# Minibinder replacements against a DUF1488 domain-containing protein

The target is a DUF1488 domain-containing protein from Oxalobacteraceae.

Target sequence: MNYSSRLPHLSDDGIAFTVVVDSVARECLITLQALVTLSSFKSEDTDNDMMEIFHAYEPNINGVARRLAAAGVAGNPLVLRPETFSPPRTM

Starting binder: SVARAIATAISRALAEPDARKARDALDFLQGFLIGLVASNPGVDTSLAKEILRLITEAKKTGDFAGAKPRVDELLDRLVN

Predicted starting complex, target first:
Amino acid sequence: MNYSSRLPHLSDDGIAFTVVVDSVARECLITLQALVTLSSFKSEDTDNDMMEIFHAYEPNINGVARRLAAAGVAGNPLVLRPETFSPPRTM
Amino acid sequence: SVARAIATAISRALAEPDARKARDALDFLQGFLIGLVASNPGVDTSLAKEILRLITEAKKTGDFAGAKPRVDELLDRLVN
Repeated sequence: MNYSSRLPHLSDDGIAFTVVVDSVARECLITLQALVTLSSFKSEDTDNDMMEIFHAYEPNINGVARRLAAAGVAGNPLVLRPETFSPPRTM
Repeated sequence: SVARAIATAISRALAEPDARKARDALDFLQGFLIGLVASNPGVDTSLAKEILRLITEAKKTGDFAGAKPRVDELLDRLVN
């Protein structure tokens, strides 16, 4: 990625971030509802700094986004909702 | 089923001899497991949390083969 447009950041709709697949940057958004869902898997209290939740699960969020991008899932940004984490049926 | 497919994939990833490939696969498979639990209210969340914790620990230590027997046991309980 020759120019990163930005680091992950909180927006009204969730956290915007970028993944790179085969040297191509893909703009992504993880929704607040998906982050709330992830927060239920923390061992600590759910005091809800959304950036803290994002960072705690960043490898998993990036992994799912990269997998979907590699599979050709459409959208700009690529939106990760709670149900977006469900894999293809033929996995 | 989707649950069994995820479980099988996690088990195979833990047996992968290339640690980088194992780590890469487990990154997205943990995400898919989270999504499965979120979309299926009957799935045991406490069991899923323990599975996720064990995989995260294996990723930190690099000892995937050591984690596999316990994770397989818990995955079987999760999907049955």

All structures and binding effects here are computed predictions, untested by experiment.

## Val37Leu

Q: The binder's Val37, on helix 2, rests against target Phe41. How does Val37Leu affect the favourability of binding?

A: It is predicted to go down, so the starting design stays. Leucine's extra length may fit poorly against the ring.

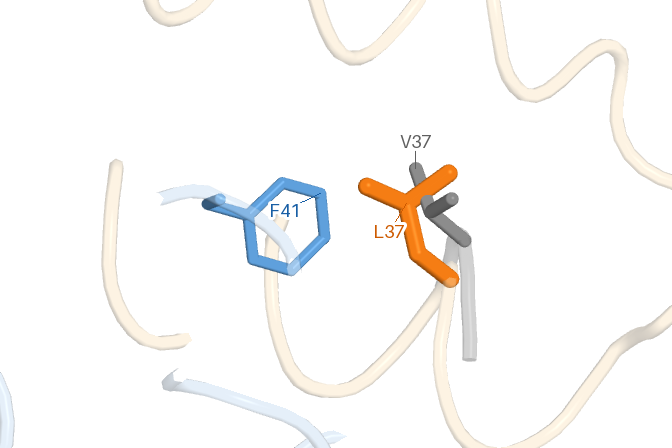
Val37Leu beside target Phe41, with the old side chain gray, the new one orange and the target blue. Each close-up shows one of several predicted models, with close polar atoms joined by dashes; the text follows the consensus of the predictions, so the two can differ.

## Gly31Trp and Phe32His

Q: On binder helix 2, Gly31 grazes target Asn60, Val64 and Phe85, while Phe32 contacts target Val64, Arg67, Phe85, Ser86, Pro87 and Met91. Does Gly31Trp with Phe32His hurt binding?

A: Yes, predicted binding suffers. Tryptophan may crowd the interface, and histidine is more polar than phenylalanine; either could be responsible.

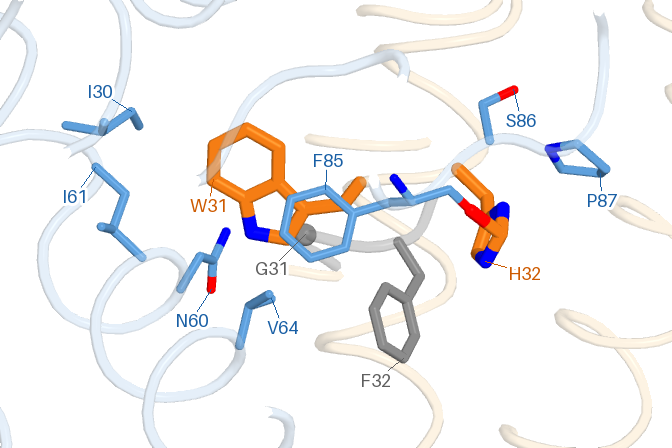
Gly31Trp and Phe32His with target residues including Asn60, Val64 and Phe85.

## Ile34Trp

Q: Binder Ile34, on helix 2, nestles among target Leu38, Phe41 and Tyr57. What happens with Ile34Trp?

A: Modelled binding deteriorates. Tryptophan's double ring is probably too bulky for this hydrophobic patch.

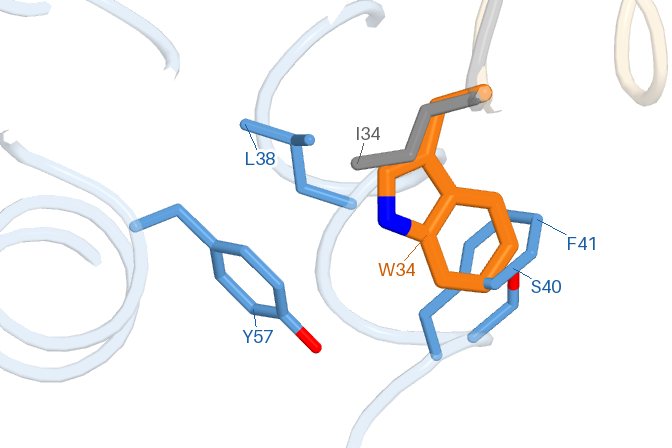
Ile34Trp overlaid on the earlier pose, with target Leu38, Ser40, Phe41 and Tyr57.

## Ile34Leu

Q: Could Ile34Leu, facing the same target residues, cost the binder some grip?

A: Yes, the predicted grip loosens. Leucine matches isoleucine in size and greasiness, which suggests that the branching of the side chain matters.

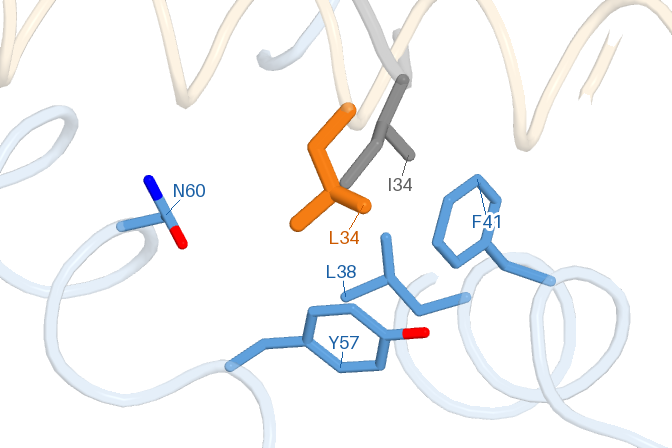
Ile34Leu with target Leu38, Phe41, Tyr57 and Asn60.

## Ile34Tyr

Q: Does Ile34Tyr, which offers that patch an aromatic ring with a hydroxyl, weaken the interaction?

A: Yes, the computed interaction weakens. A long, flat ring may not fit where compact isoleucine does.

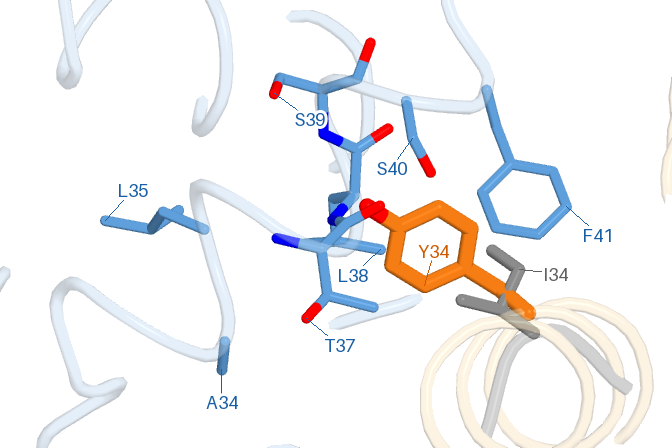
Ile34Tyr overlaid on the earlier pose, with target residues including Thr37, Leu38 and Phe41.

## Phe32Ser

Q: The binder's Phe32 spans the target surface around Val64, Phe85 and Pro87. Is Phe32Ser expected to enhance or reduce affinity?

A: It is expected to reduce it. Small, polar serine probably leaves much of that nonpolar surface uncovered.

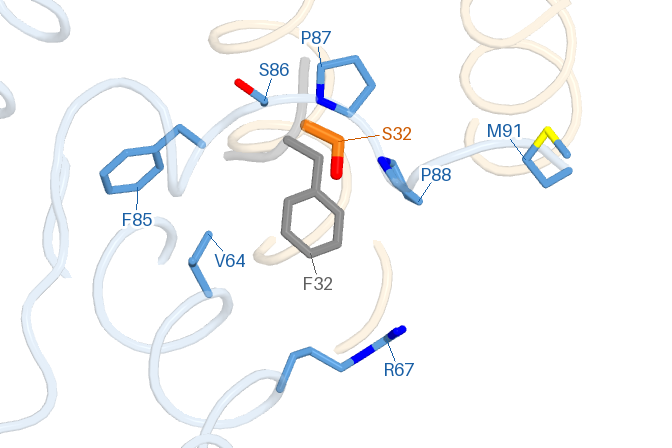
Phe32Ser with target residues including Val64, Arg67, Phe85 and Pro87.

## Phe32Tyr and Gly35Ala

Q: One turn along from Phe32 and its broad contact, binder Gly35 brushes target Pro82, Phe85 and Ser86. How do Phe32Tyr and Gly35Ala together affect the favourability of binding?

A: It falls in the prediction. Either the added hydroxyl or the added methyl could crowd a close fit.

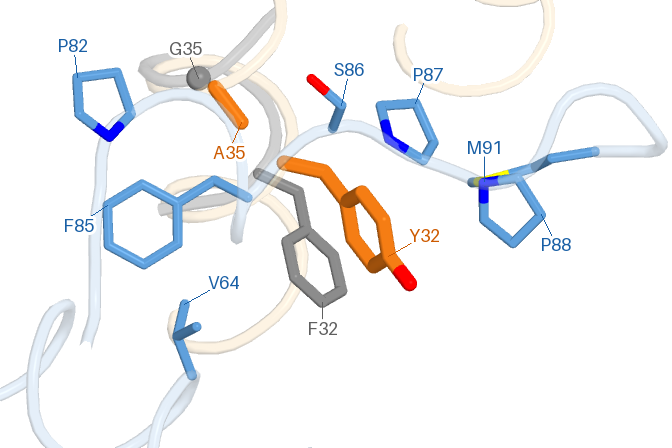
Phe32Tyr and Gly35Ala with target residues including Val64, Pro82, Phe85 and Ser86.

## Leu29Ala

Q: Leu29, on binder helix 2, only just reaches target Met91. Does Leu29Ala hurt binding?

A: Yes, binding is predicted to suffer. So faint a contact hardly explains this; leucine may instead support the binder's own fold.

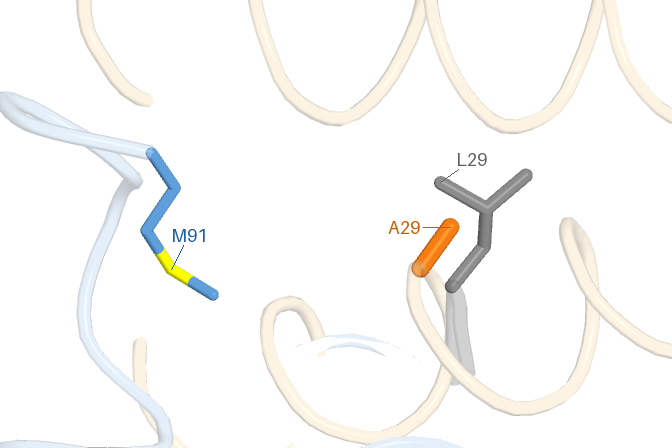
Leu29Ala beside target Met91.

## Ile34Arg

Q: What happens when the binder carries Ile34Arg, giving up the isoleucine that meets target Leu38, Phe41 and Tyr57?

A: Predicted binding deteriorates. Burying a long, charged side chain among these residues is probably costly.

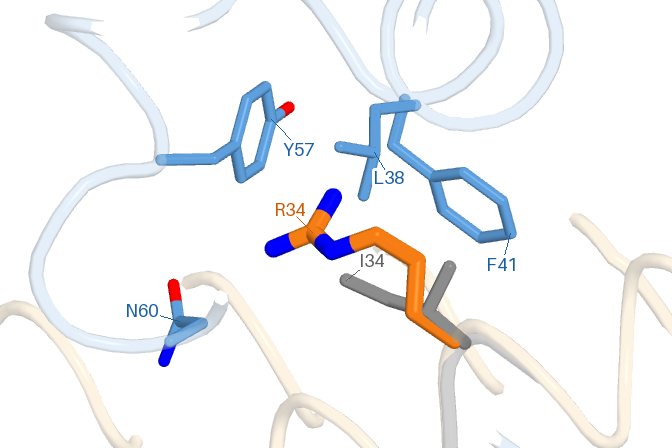
Ile34Arg overlaid on the earlier pose, with target Leu38, Phe41, Tyr57 and Asn60.

## Leu29Pro and Lys49Arg

Q: Binder Leu29 skims target Met91, while Lys49, on binder helix 3, hydrogen-bonds to the target's Ser40 backbone and leans on its Phe41. Could Leu29Pro with Lys49Arg cost some grip?

A: Yes, the modelled grip loosens, leaving the start as the best design so far. Proline may distort helix 2, though arginine could also contribute.

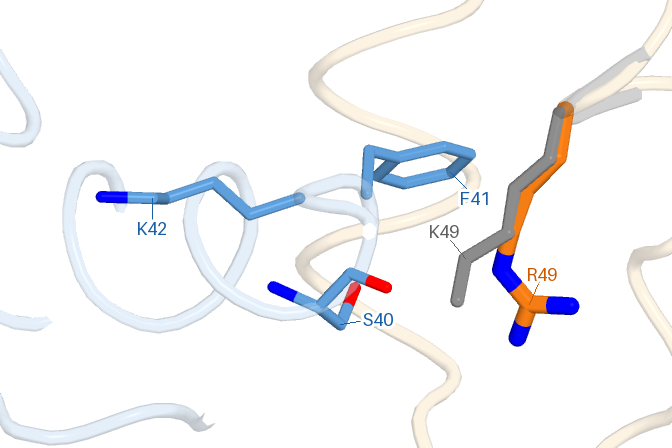
Lys49Arg overlaid on the earlier pose, with target Ser40, Phe41 and Lys42.

## Thr45Lys

Q: Thr45, on binder helix 3, makes only glancing contact with target Phe41. Does Thr45Lys weaken the interaction?

A: No, the predicted interaction tightens greatly. Lys45 hydrogen-bonds to target Ser40 and lies against both Ser40 and Phe41. Lysine's reach probably lets its hydrocarbon stem cover the ring while its amine finds a polar partner. This mutant becomes the best design so far, and Lys45 is carried forward.

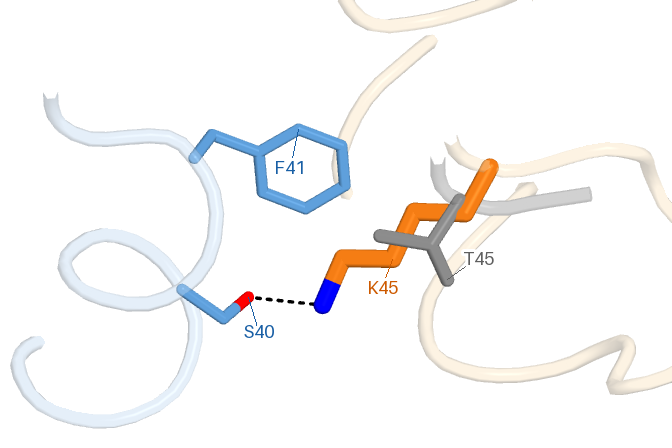
Thr45Lys with target Ser40 and Phe41.

## Phe32Asp

Q: In this design, binder Phe32 sits against target Val64 and Pro87. Is Phe32Asp expected to enhance or reduce affinity?

A: It is expected to reduce it sharply. Aspartate removes the ring and probably strands a charge against nonpolar side chains.

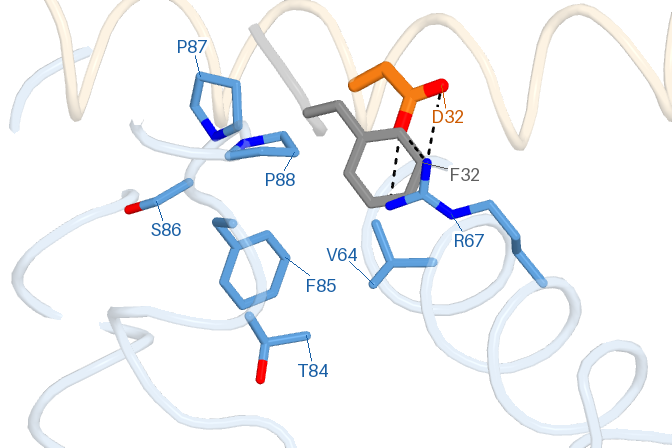
Phe32Asp with target residues including Val64, Arg67, Phe85 and Pro87.

## Gln30Met and Ile34Arg

Q: Gln30, on binder helix 2, hydrogen-bonds to target Asn60, and binder Ile34 still meets target Leu38, Phe41 and Tyr57. How does Gln30Met with Ile34Arg affect the favourability of binding?

A: It is predicted to drop steeply. Methionine lacks glutamine's hydrogen-bonding amide, and Ile34Arg alone is unfavourable in the starting design, so both may contribute.

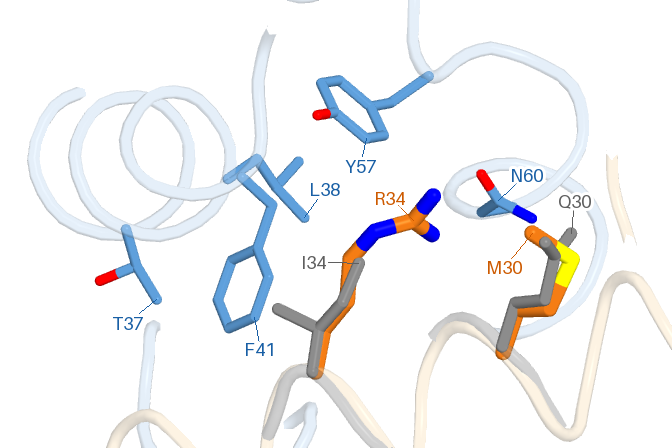
Gln30Met and Ile34Arg overlaid on the earlier pose, with target residues including Leu38, Phe41, Tyr57 and Asn60.

## Lys49Thr

Q: Binder Lys49 now contacts only target Phe41. Does Lys49Thr hurt binding?

A: Yes, computed binding suffers badly. Threonine may be too short to reach the ring, and it is generally less comfortable in a helix.

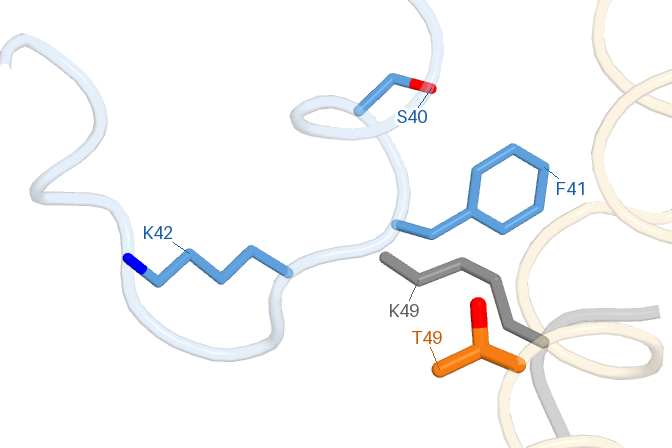
Lys49Thr with target Ser40, Phe41 and Lys42.

## Phe28Asn and Lys45Val

Q: Phe28, on binder helix 2, covers target Gly63, Val64 and Arg67, while binder Lys45 engages target Ser40 and Phe41. What happens with Phe28Asn and Lys45Val?

A: Predicted binding deteriorates severely, so the Thr45Lys mutant remains the best design so far. Losing the aromatic ring, lysine's hydrogen bond or both could explain it.

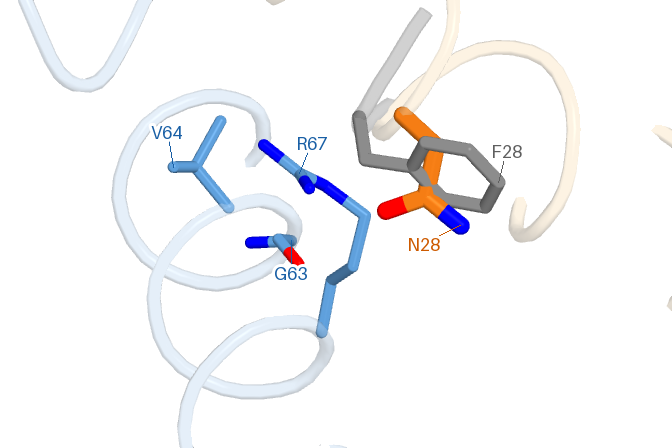
Phe28Asn with target Gly63, Val64 and Arg67.

## Ala38Thr and Ser39Met

Q: On binder helix 2, Ala38 lightly touches target Thr37, and Ser39 hydrogen-bonds to target Ser86. Could Ala38Thr with Ser39Met cost some grip?

A: No, the modelled grip tightens, and both replacements are kept. Thr38 settles against target Thr37, Met39 meets target Glu83, and binder Phe32 gains contact with target Ser86 and Pro88. The added packing may outweigh the lost hydrogen bond, though neither replacement can be credited alone.

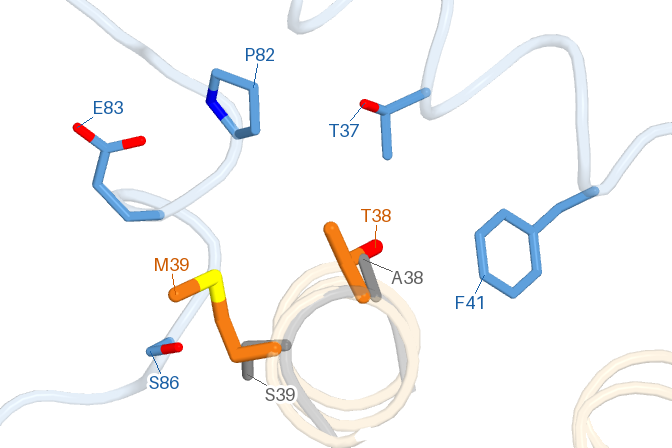
Ala38Thr and Ser39Met with target Thr37, Phe41, Pro82, Glu83 and Ser86.

## Ile6Leu

Q: Ile6, on binder helix 1, rests on target Pro87. Does Ile6Leu weaken the interaction?

A: No, it is predicted to tighten, making this the best design so far. Leu6 keeps target Pro87 and adds Met91. Binder Ala9, Leu36 and Met39 gain contact with target Met91, Pro87 and Pro82, respectively. Binder Lys45 gives up its earlier contacts with target Ser40 but hydrogen-bonds to that residue's backbone. Leucine's shape may let the target's C-terminal loop sit more snugly.

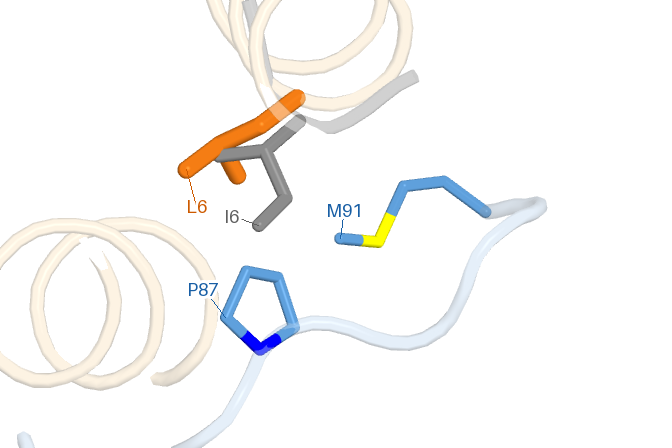
Ile6Leu with target Pro87 and Met91.

## Gln30His and Lys45Ile

Q: Binder Gln30 hydrogen-bonds to target Asn60, and binder Lys45 engages the target's Ser40 backbone and Phe41. Is Gln30His with Lys45Ile expected to enhance or reduce affinity?

A: A large reduction is expected, and neither is kept. Isoleucine's side chain cannot hydrogen-bond, and histidine may not reproduce glutamine's geometry; their shares are unknown.

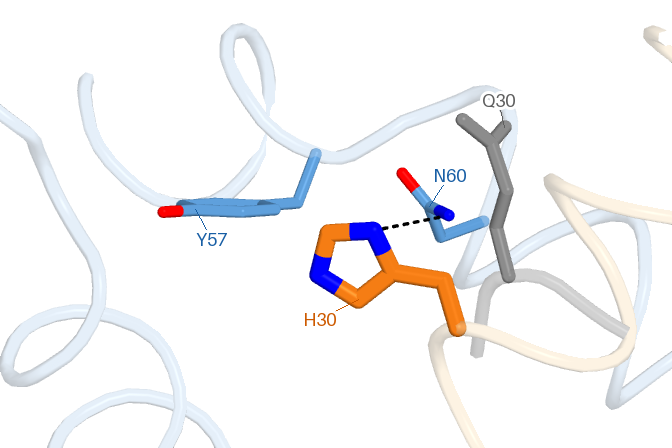
Gln30His with target Tyr57 and Asn60.

## The final design: Ile6Leu, Ala38Thr, Ser39Met and Thr45Lys

The best design overall carries these four replacements and is predicted to bind far better than the start.

Final binder: SVARALATAISRALAEPDARKARDALDFLQGFLIGLVTMNPGVDKSLAKEILRLITEAKKTGDFAGAKPRVDELLDRLVN

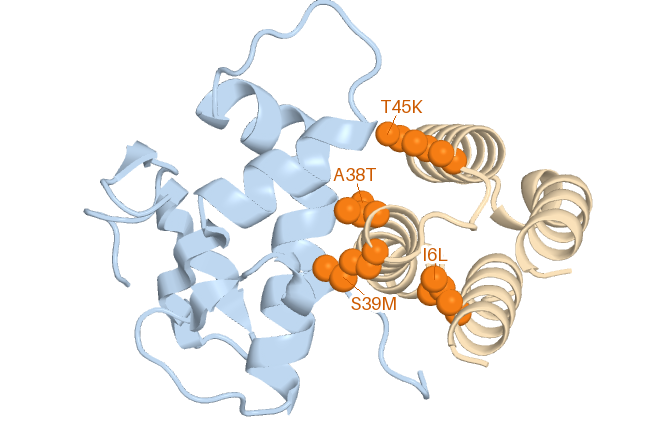
The final complex, with the target pale blue, the binder pale orange and side chains that differ from the start as orange spheres.

## What this target wants

None of the rejected mutants yields a reliable model of the complex, so their lessons are inferred from the original contacts and general chemistry.

The predictions favor a hydrophobic face on binder helix 2: Phe28 and Phe32 around target Val64 and Arg67, Ile34 among target Leu38, Phe41 and Tyr57, and Val37 against target Phe41. Shape appears to matter, since even leucine falls short at binder positions 34 and 37. Alongside them, Gln30 supplies a hydrogen bond to target Asn60.

On binder helix 3, they favor long lysines at 45 and 49 against target Phe41, with Lys45 also hydrogen-bonding to target Ser40. At the edges, they favor extra packing: binder Leu6 on target Pro87 and Met91, and the binder's Thr38 and Met39 as a pair.

They argue against small polar or charged residues at binder position 32, aromatic rings or arginine at 34, and shortening Leu29 or Lys49. Enlarging the binder's Gly31 or Gly35, replacing Phe28 or Gln30, and putting proline in helix 2 also look risky, though that evidence comes only from paired replacements.